# Shaping a nanobody against holo-[acyl-carrier-protein] synthase

The target is holo-[acyl-carrier-protein] synthase from a Terrabacteria-group organism, an enzyme that attaches a phosphopantetheine arm to acyl carrier protein. The site spans two helices, their connecting loop and nearby strands. All structures and binding effects here come from computation rather than measurement.

Target sequence: MIKGIGIDICQISRMSLDLYKKILTHEEILLYNDLKHEQRKKEFLAGRFSAKEAIYKALSALEKDIYMQDIVILYDDKNKPYVSKPIYKDKHIWISISHEKEYAIAQAIVESIEK

Starting nanobody: QVQLQESGGGLVQAGGSLRLSCAASGRTFSDRAAGWYRQAPGKERELVATISGDGDTDYADSVRGRFTIARDNAKNTVYLQMNSLNPEDTAVYYCNAVMSNEETLRFKYYWGQGTQVTVSS

The two are predicted to dock like this:
Amino acid sequence: MIKGIGIDICQISRMSLDLYKKILTHEEILLYNDLKHEQRKKEFLAGRFSAKEAIYKALSALEKDIYMQDIVILYDDKNKPYVSKPIYKDKHIWISISHEKEYAIAQAIVESIEK
Amino acid sequence: QVQLQESGGGLVQAGGSLRLSCAASGRTFSDRAAGWYRQAPGKERELVATISGDGDTDYADSVRGRFTIARDNAKNTVYLQMNSLNPEDTAVYYCNAVMSNEETLRFKYYWGQGTQVTVSS
């Protein structure tokens, strides 16, 4: 059963590299630090910002206080982004992130786990 | 592709020091972000320290001021100097490297097999 859905869009040019420590966790800073070009860094930050906003929106009826630093988004062996934290026993957070020249967009779906 | 081998773990008394090494083969560490993770029994794997290709470092709060990450690109090796060790630092330590595809903003992780660090009281 779907318990929540969120979407967010972010204009990449508005992203300041000064914000990376506010948006990214230490695990995500590892990924960020392998990028060389300023534009790619801005796209990464915009993608993370939009994804974490989408997750916040999808969780908003279920969680009162979830912040950017509570959310870790990594890549699996198939290069698919996934939520590494938070992990819940009773629900799963699905995400998708897309980039285009000017924008990053992300969607989050919270699905209940039934046994 | 990339094979990572950790060394330098072992048993040490509280207050002591160890230096972990991570050597890469198959491909070079040069200009790649690398890091160290650890996992204590019954706990989740946690990031300890990262270093960028340019040498920028980042540390978990639990180790800041005690641990130092460094790289030697000539030896294709990343180090973790661990000082003022306490029993809570006991864990398996894993070396990690990241390869990004900047065209797609996708990332691939490479992990070592881990090296045990045990800090006795």
């Amino acid at each position: 059963m779907i318990k929540g859905i969120g979407i967010d869009i972010c204009q990449i040019s508005r992203m300041s590299l000064d914000l990376y420590k506010k948006i990214l966790t230490h695990e995500e800073i590892l990924l960020y630090n392998d990028l060389k070009h300023e534009q790619r860094k801005k796209e990464f930050l915009a993608g993370r910002f939009s994804a974490k906003e989408a997750i916040y929106k999808a969780l908003s009826a279920l969680e009162k206080d979830i912040y950017m630093q509570d959310i870790v988004i990594l890549y699996d062996d198939k290069n698919k982004p996934y939520v590494s934290k938070p992990i819940y026993k009773d629900k799963h957070i699905w995400i998708s992130i897309s980039h285009e020249k000017e924008y990053a967009i992300a969607q989050a779906i919270v699905e209940s786990i039934e046994k | 592709q990339v094979q990572l081998q950790e060394s330098g773990g072992g048993l040490v008394q509280a207050g002591g020091s160890l230096r972990l090494s991570c050597a890469a083969s198959g491909r070079t560490f040069s200009d790649r972000a690398a890091g160290w993770y650890r996992q204590a029994p019954g706990k989740e794997r946690e990031l300890v320290a990262t270093i960028s290709g340019d040498g920028d470092t980042d540390y978990a709060d639990s180790v800041r001021g005690r641990f130092t990450i460094a790289r030697d690109n000539a030896k294709n090796t990343v180090y973790l100097q661990m000082n003022s060790l306490n029993p809570e630092d006991t864990a398996v330590y894993y070396c990690n490297a990241v390869m990004s595809n900047e065209e797609t903003l996708r990332f691939k992780y490479y992990w070592g097999q881990g090296t045990q660090v045990t800090v006795s009281s």

Numbering runs sequentially along each chain, without an antibody numbering scheme. Every swap is in the binder, and each trial is compared with the baseline, the best design so far.

## p.Ala33Ile/p.Leu105Asn

Does p.Ala33Ile/p.Leu105Asn hurt or help predicted binding? It hurts greatly, and no reliable complex emerges. In the baseline, CDR1's Ala33 sits against target Asn33 and Asp34, while CDR3's Leu105 nestles among target Leu35, Arg40, Glu43 and His99. Branched isoleucine may crowd the first spot, and polar asparagine may poorly replace leucine's greasy surface.

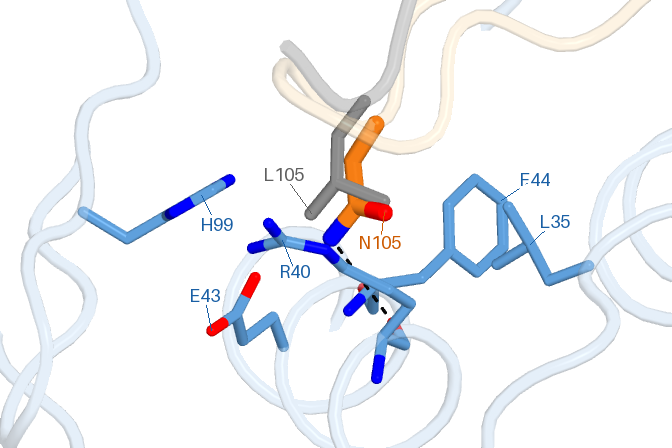
The p.Leu105Asn swap beside target Leu35, Arg40, Phe44 and His99, with the old side chain gray, the new orange and target residues blue. In every panel, a dashed line is a polar contact in that particular model; the text goes by what most predictions agree on, which may be fewer bonds.

## p.Arg32His/p.Ala34Val/p.Gly55Leu

Briefly, what does p.Arg32His/p.Ala34Val/p.Gly55Leu do to predicted binding? It improves it, giving a new baseline. His32 replaces a salt bridge to target Asp34 with a hydrogen bond and close packing. Binder residue 34 still only grazes target Leu30, and CDR2's residue 55 makes no lasting contact. Elsewhere, binder Leu47 reaches target Leu30, and Tyr109 hydrogen-bonds to the backbone of target Tyr75. No single swap can be credited.

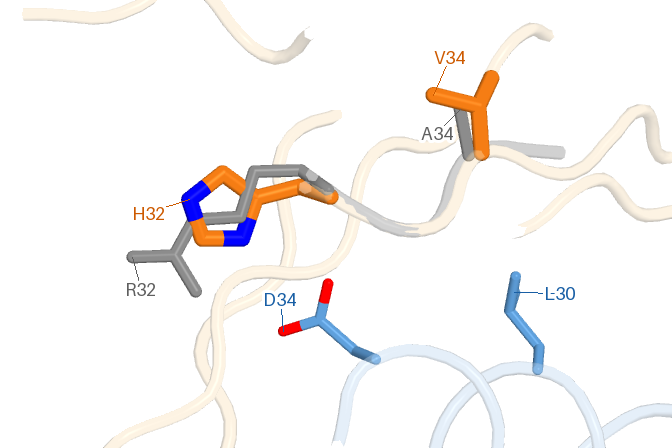
The p.Arg32His/p.Ala34Val swaps near target Leu30 and Asp34.

## p.Met99Glu/p.Tyr109Leu

True or false: p.Met99Glu/p.Tyr109Leu strengthens binding. True, predicted binding improves, and both CDR3 swaps join the baseline. Leu109 keeps tyrosine's packing against target Tyr75 but loses its hydrogen bond and its contact with target Leu31. Binder residue 99 remains marginal to target Asp34. Other contacts come and go, without clearly explaining the gain.

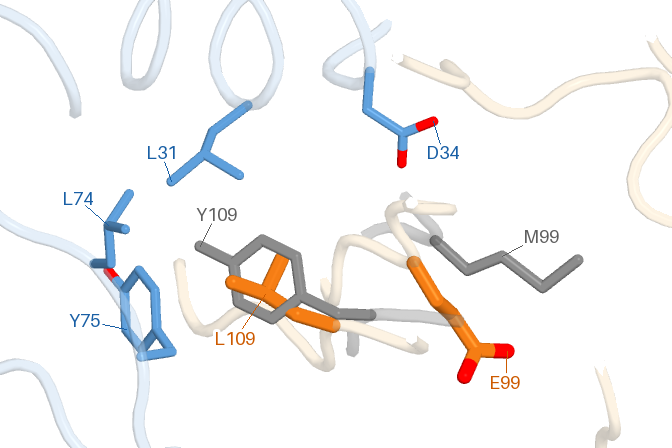
The p.Met99Glu/p.Tyr109Leu swaps with target Leu31, Asp34 and Tyr75.

## p.Asp31Ile/p.Leu105Met

Would p.Asp31Ile/p.Leu105Met likely compromise the binder's hold? Yes, the predicted loss is large. Ile31 touches target Lys36 but lacks the backbone hydrogen bond Asp31 makes there. Met105 retains target Leu35, Arg40 and Phe44, yet loses Glu43, His99 and a backbone hydrogen bond to Tyr75. Leucine's branched shape may matter as well as its greasiness.

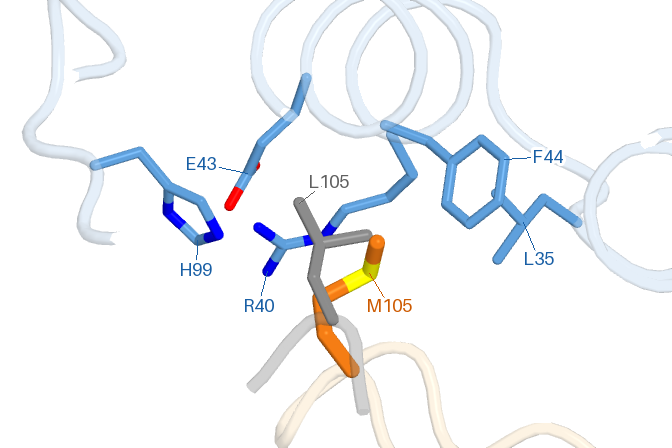
The p.Leu105Met swap among target Leu35, Arg40, Glu43, Phe44 and His99.

## p.Gly35Tyr/p.Glu102Tyr

Assume p.Gly35Tyr/p.Glu102Tyr is introduced. Is binding predicted to drop? Yes, steeply, with no dependable docking arrangement. CDR3's Glu102 normally hydrogen-bonds to target Lys36, His37 and Arg40, a basic stretch that should suit an acid. Tyrosine removes that charge, while a ring replacing binder Gly35 may find little room near target Leu30.

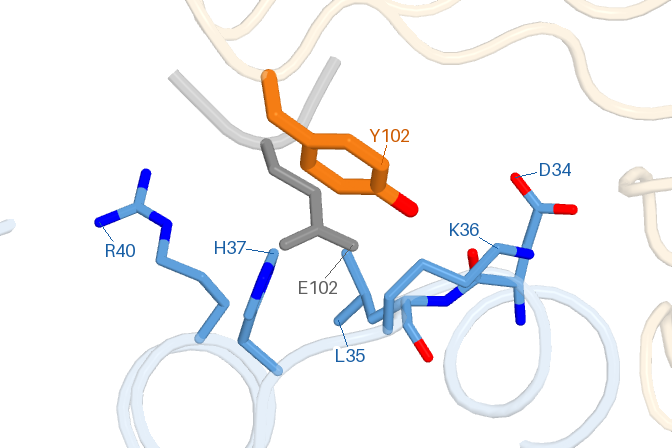
The p.Glu102Tyr swap, laid onto the earlier design's pose, beside target Lys36, His37 and Arg40.

## p.Ser100Gly/p.Glu102Asp

If we swap in p.Ser100Gly/p.Glu102Asp, does the binder hold on any differently? Yes, its predicted hold weakens. CDR3's Gly100 keeps a backbone hydrogen bond to target Asp34 but loses serine's other bonding and packing there. Asp102 still engages the target loop, though it no longer bonds to the His37 side chain. Either the missing hydroxyl or the shorter acid could be responsible.

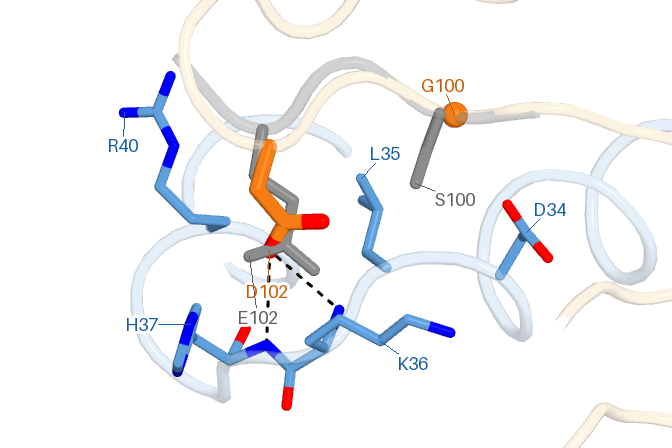
The p.Ser100Gly/p.Glu102Asp swaps along target Asp34, Lys36, His37 and Arg40.

## p.His32Arg/p.Ala33Ser/p.Val34Met

Does p.His32Arg/p.Ala33Ser/p.Val34Met hurt or help? Neither, by prediction, so the baseline stays. Arg32 restores the salt bridge to target Asp34, Ser33 adds hydrogen bonds to the backbone of target Leu30 and Asp34, and Met34 stays peripheral. A salt bridge between binder Glu44 and target Lys85 disappears, perhaps offsetting those gains.

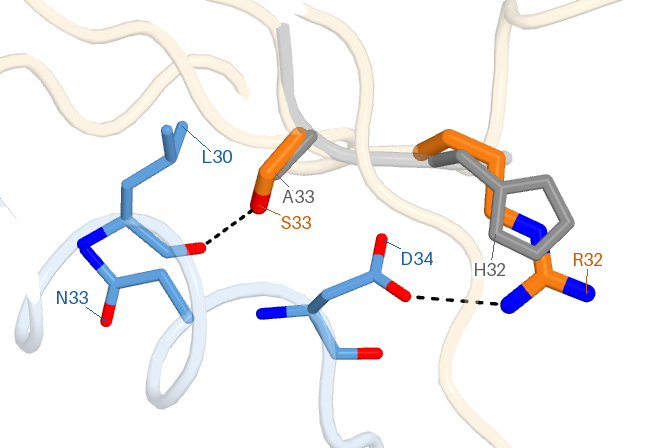
The p.His32Arg/p.Ala33Ser swaps beside target Leu30, Asn33 and Asp34.

## p.Gly35Met/p.Leu105Ser/p.Arg106Trp

In brief, how does p.Gly35Met/p.Leu105Ser/p.Arg106Trp affect predicted binding? It impairs it severely, leaving the binder's placement uncertain. Serine is probably too small and polar for Leu105's niche by target Leu35 and Phe44. Tryptophan may not reproduce Arg106's hydrogen bond to the backbone of target Asn79, and methionine adds bulk where the binder has glycine.

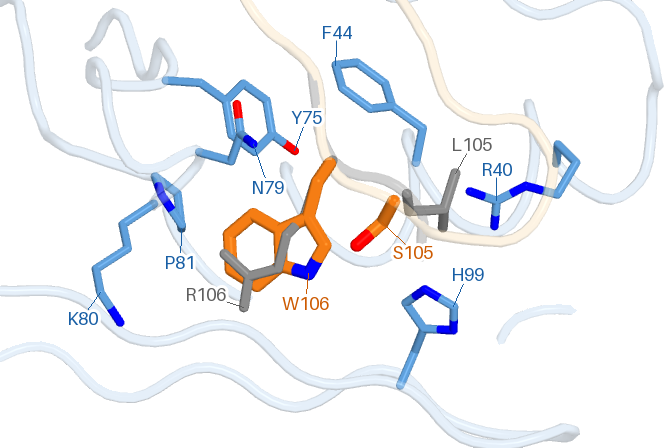
The p.Leu105Ser/p.Arg106Trp swaps near target Arg40, Phe44, Tyr75 and Asn79.

## p.His32Arg/p.Ala33Ser/p.Val34Ala

True or false: p.His32Arg/p.Ala33Ser/p.Val34Ala strengthens binding. False; predicted binding gets weaker. Arg32 again pairs with target Asp34 and Ser33 bonds to the helix backbone, but binder Arg106 loses its hydrogen bond to target Asn79. Only binder position 34 separates this from the neutral Met34 variant. Since alanine, valine and methionine all merely brush target Leu30, the larger residues may help by supporting the nanobody's own fold.

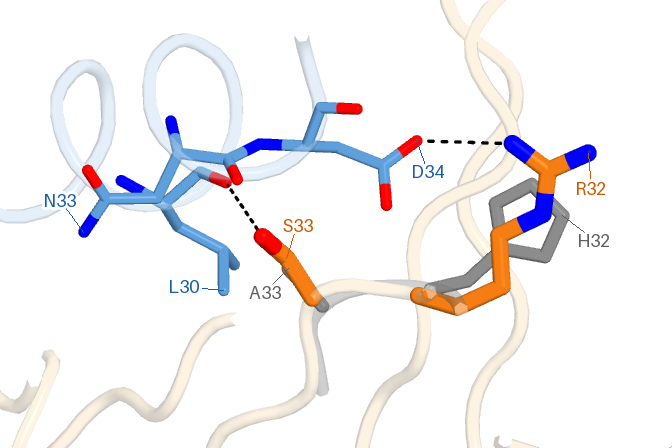
The p.His32Arg/p.Ala33Ser swaps with target Leu30, Asn33 and Asp34.

## p.Ser100Gln/p.Glu102Gln/p.Arg106Val

Is p.Ser100Gln/p.Glu102Gln/p.Arg106Val likely to compromise the hold? Yes, it is predicted to weaken greatly, and the complex cannot be modelled reliably. Gln100 may be too long for serine's place at target Asp34. Gln102 lacks the charge that complements the basic loop, and Val106 lacks arginine's reach toward target Asn79.

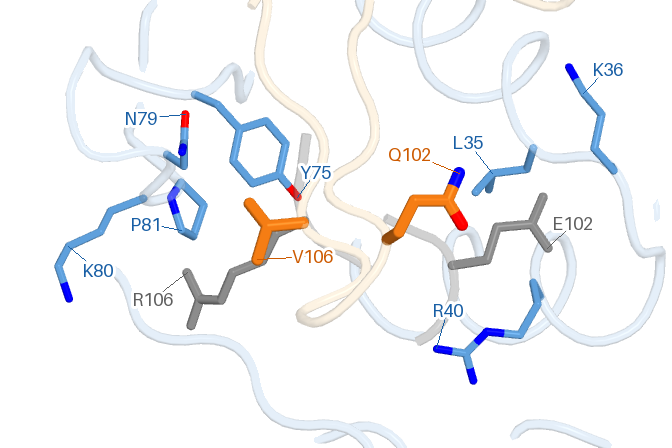
The p.Glu102Gln/p.Arg106Val swaps, laid onto the earlier design's pose, near target Lys36, Arg40, Tyr75 and Asn79.

## p.Ser52Ala/p.Ser100Leu/p.Phe107Tyr

Suppose p.Ser52Ala/p.Ser100Leu/p.Phe107Tyr is introduced. Is binding predicted to drop? Yes, sharply, with no trustworthy pose. Leu100 has no hydroxyl to offer target Asp34. Conversely, Tyr107 brings one to phenylalanine's largely hydrophobic seat among target Leu31, Leu35, Phe44 and Tyr75. Binder Ser52 has little contact with target Asn33 to lose, though the effects cannot be separated.

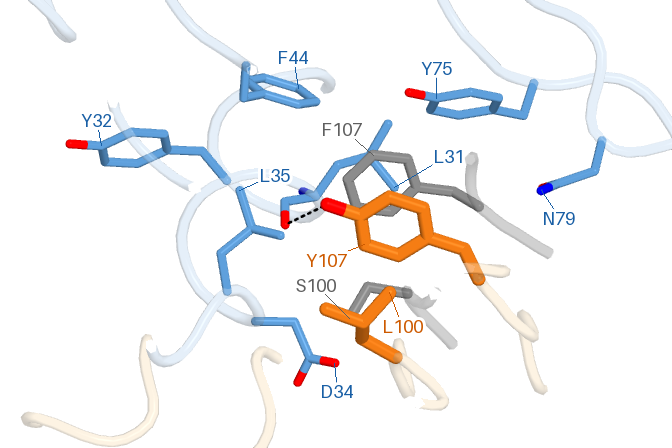
The p.Ser100Leu/p.Phe107Tyr swaps among target Leu31, Asp34, Leu35, Phe44 and Tyr75.

## p.Ala33Ser/p.Leu55Gly/p.Asp58Tyr

With p.Ala33Ser/p.Leu55Gly/p.Asp58Tyr swapped in, does the hold change? Yes, the binder is predicted to hold on better, and this becomes the baseline. Ser33 adds hydrogen bonds to the backbone of target Leu30 and Asp34. CDR2's Tyr58 rests against target His26, where aspartate had no stable contact, and residue 55 stays off the interface. Serine and tyrosine both plausibly contribute.

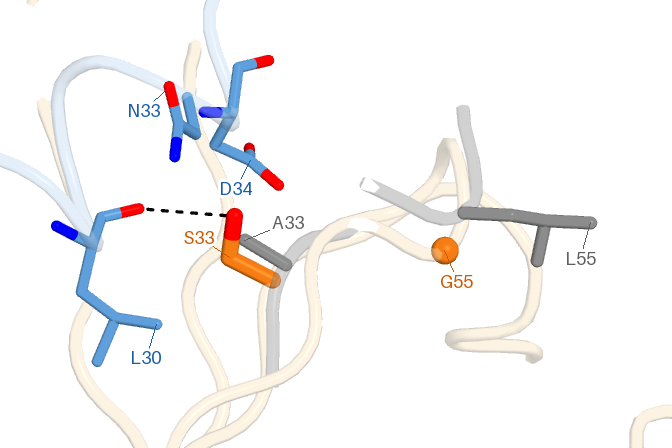
The p.Ala33Ser/p.Leu55Gly swaps, shown with target Leu30, Asn33 and Asp34.

## p.Tyr58Phe/p.Ser100Thr/p.Leu105Asp

Does p.Tyr58Phe/p.Ser100Thr/p.Leu105Asp hurt or help predicted binding? It hurts greatly. Phe58 preserves the contact with target His26, and Thr100 keeps most of serine's bonding to target Asp34. Asp105, however, trades all of leucine's packing for a hydrogen bond to target His99. A negative charge near target Phe44 and Glu43 is the likeliest cause.

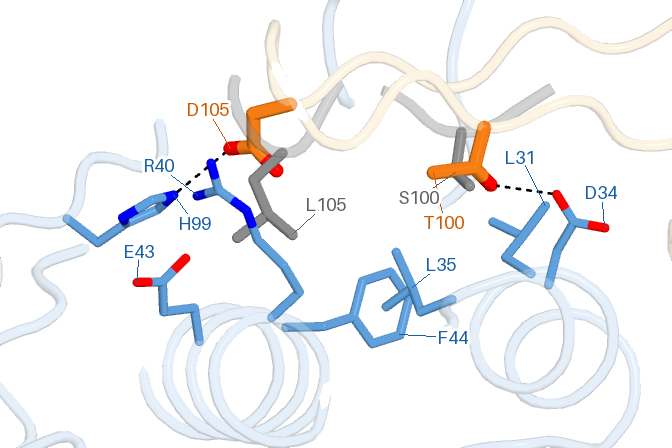
The p.Ser100Thr/p.Leu105Asp swaps near target Asp34, Leu35, Glu43, Phe44 and His99.

## p.Asp31Ser/p.Ser52Asp/p.Tyr58Phe

Briefly, what does p.Asp31Ser/p.Ser52Asp/p.Tyr58Phe do to predicted binding? It impairs it. Asp52 and Phe58 maintain the contacts with target Asn33 and His26, respectively, but Ser31 loses the backbone hydrogen bond to target Lys36. Isoleucine loses it too, so aspartate's attraction to lysine may help position CDR1.

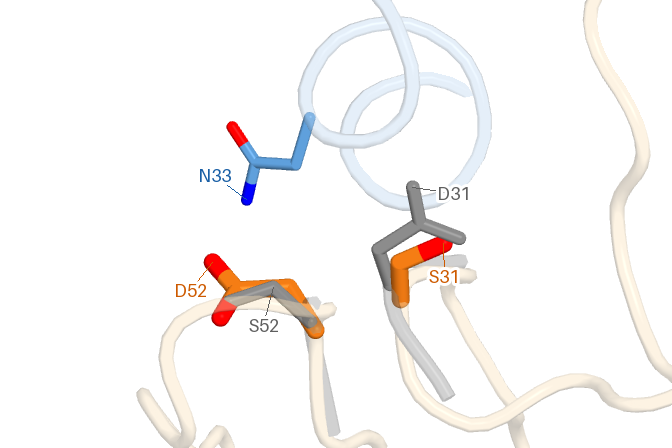
The p.Asp31Ser/p.Ser52Asp swaps, shown with target Asn33.

## p.Tyr58Asp/p.Leu109Tyr

True or false: p.Tyr58Asp/p.Leu109Tyr strengthens binding. False; predicted binding weakens. Asp58 hydrogen-bonds to target His26 and touches Ile29, while Tyr109 contacts target Leu31 and Tyr75, as leucine now does. Framework Tyr37 loses target Glu27, but the contacts offer no clear explanation.

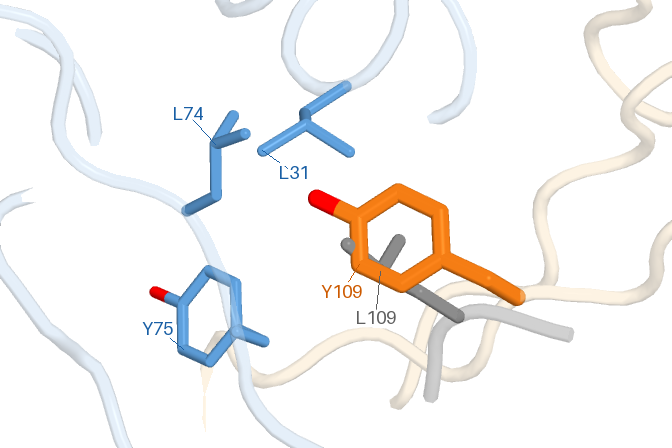
The p.Leu109Tyr swap beside target Leu31, Leu74 and Tyr75.

## p.His32Arg/p.Val34Met

Would p.His32Arg/p.Val34Met likely compromise the hold? Unlikely; the predicted hold stays about the same, and the baseline stands. Arginine's salt bridge to target Asp34 appears to substitute for histidine's hydrogen bond and packing. Met34, like valine, only skims target Leu30.

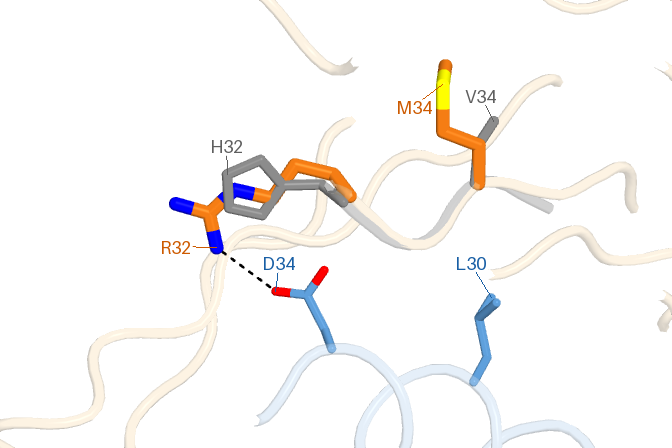
The p.His32Arg/p.Val34Met swaps near target Leu30 and Asp34.

## p.Ser33Ala/p.Tyr58Asp

Assume p.Ser33Ala/p.Tyr58Asp is introduced. Is binding predicted to drop? Yes, it falls. Ala33 cannot make serine's side-chain hydrogen bonds to the target helix, and Asp58 hardly reaches target His26. With binder Gly55 unchanged, this supports crediting the earlier gain to Ser33, Tyr58 or both.

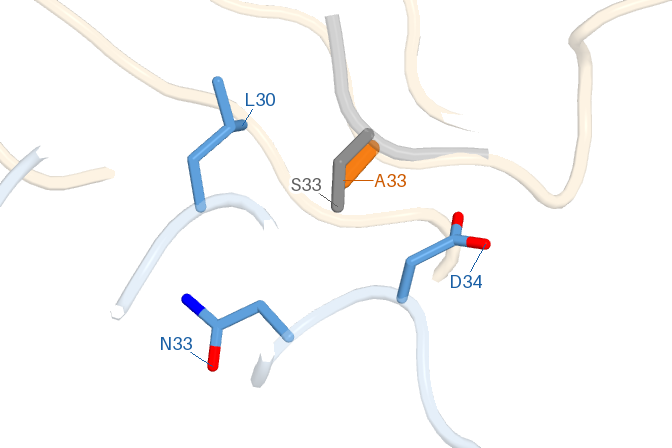
The p.Ser33Ala swap beside target Leu30, Asn33 and Asp34.

## p.Ser33Ala/p.Leu109Ala

If we swap in p.Ser33Ala/p.Leu109Ala, does the binder hold on any differently? Yes, it loses much of its predicted hold. Ala33 again forfeits the hydroxyl's bonds, and binder His32 stops packing against target Asp34. Ala109 falls short of target Leu31 and Tyr75, suggesting that this position needs hydrophobic bulk.

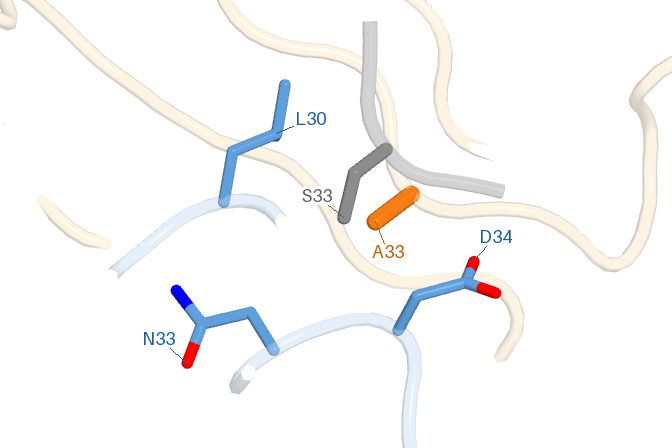
The p.Ser33Ala swap with target Leu30, Asn33 and Asp34.

## p.Tyr58Leu/p.Glu102Gln/p.Lys108Gly

Does p.Tyr58Leu/p.Glu102Gln/p.Lys108Gly hurt or help predicted binding? It hurts greatly, and no convincing complex forms. The swaps remove the ring against target His26, the acid facing target Lys36, His37 and Arg40, and the lysine touching target Asn79. Any of these losses could contribute.

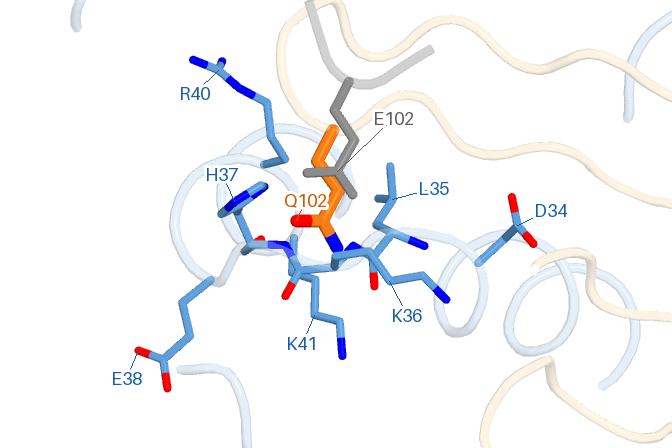
The p.Glu102Gln swap, laid onto the earlier design's pose, beside target Lys36, His37 and Arg40.

## What the target wants

The best design carries p.Arg32His/p.Ala33Ser/p.Ala34Val/p.Asp58Tyr/p.Met99Glu/p.Tyr109Leu. It is predicted to bind far better than the starting nanobody, with a confidently modelled interface.

Final sequence: QVQLQESGGGLVQAGGSLRLSCAASGRTFSDHSVGWYRQAPGKERELVATISGDGDTYYADSVRGRFTIARDNAKNTVYLQMNSLNPEDTAVYYCNAVESNEETLRFKLYWGQGTQVTVSS

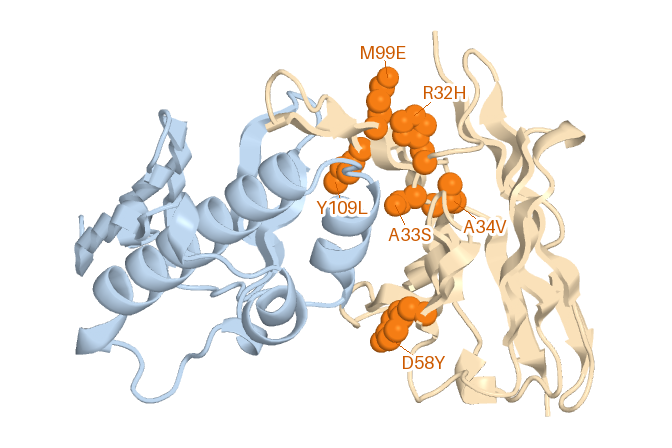
The whole final complex, with the target pale blue, the binder pale orange and side chains that differ from the start as orange spheres.

Because swaps come in groups, individual preferences remain inferences. The predictions favor surrounding target Asp34 with hydrogen-bonding partners: small serines at binder positions 33 and 100, and histidine or arginine at 32. They favor acids facing the target's basic loop, namely Asp31 and Glu102.

The target's hydrophobic patch of Leu31, Leu35, Phe44 and Tyr75 is best served by binder Leu105, Phe107 and Leu109. Binder Val98 and Thr50 cover target Leu30, Tyr58 meets target His26, and valine or methionine suits binder position 34.

The predictions argue against bulk at binder positions 33, 35 and 100, neutralizing Glu102, shrinking Leu109 to alanine, and replacing Leu105, especially with a polar or charged residue.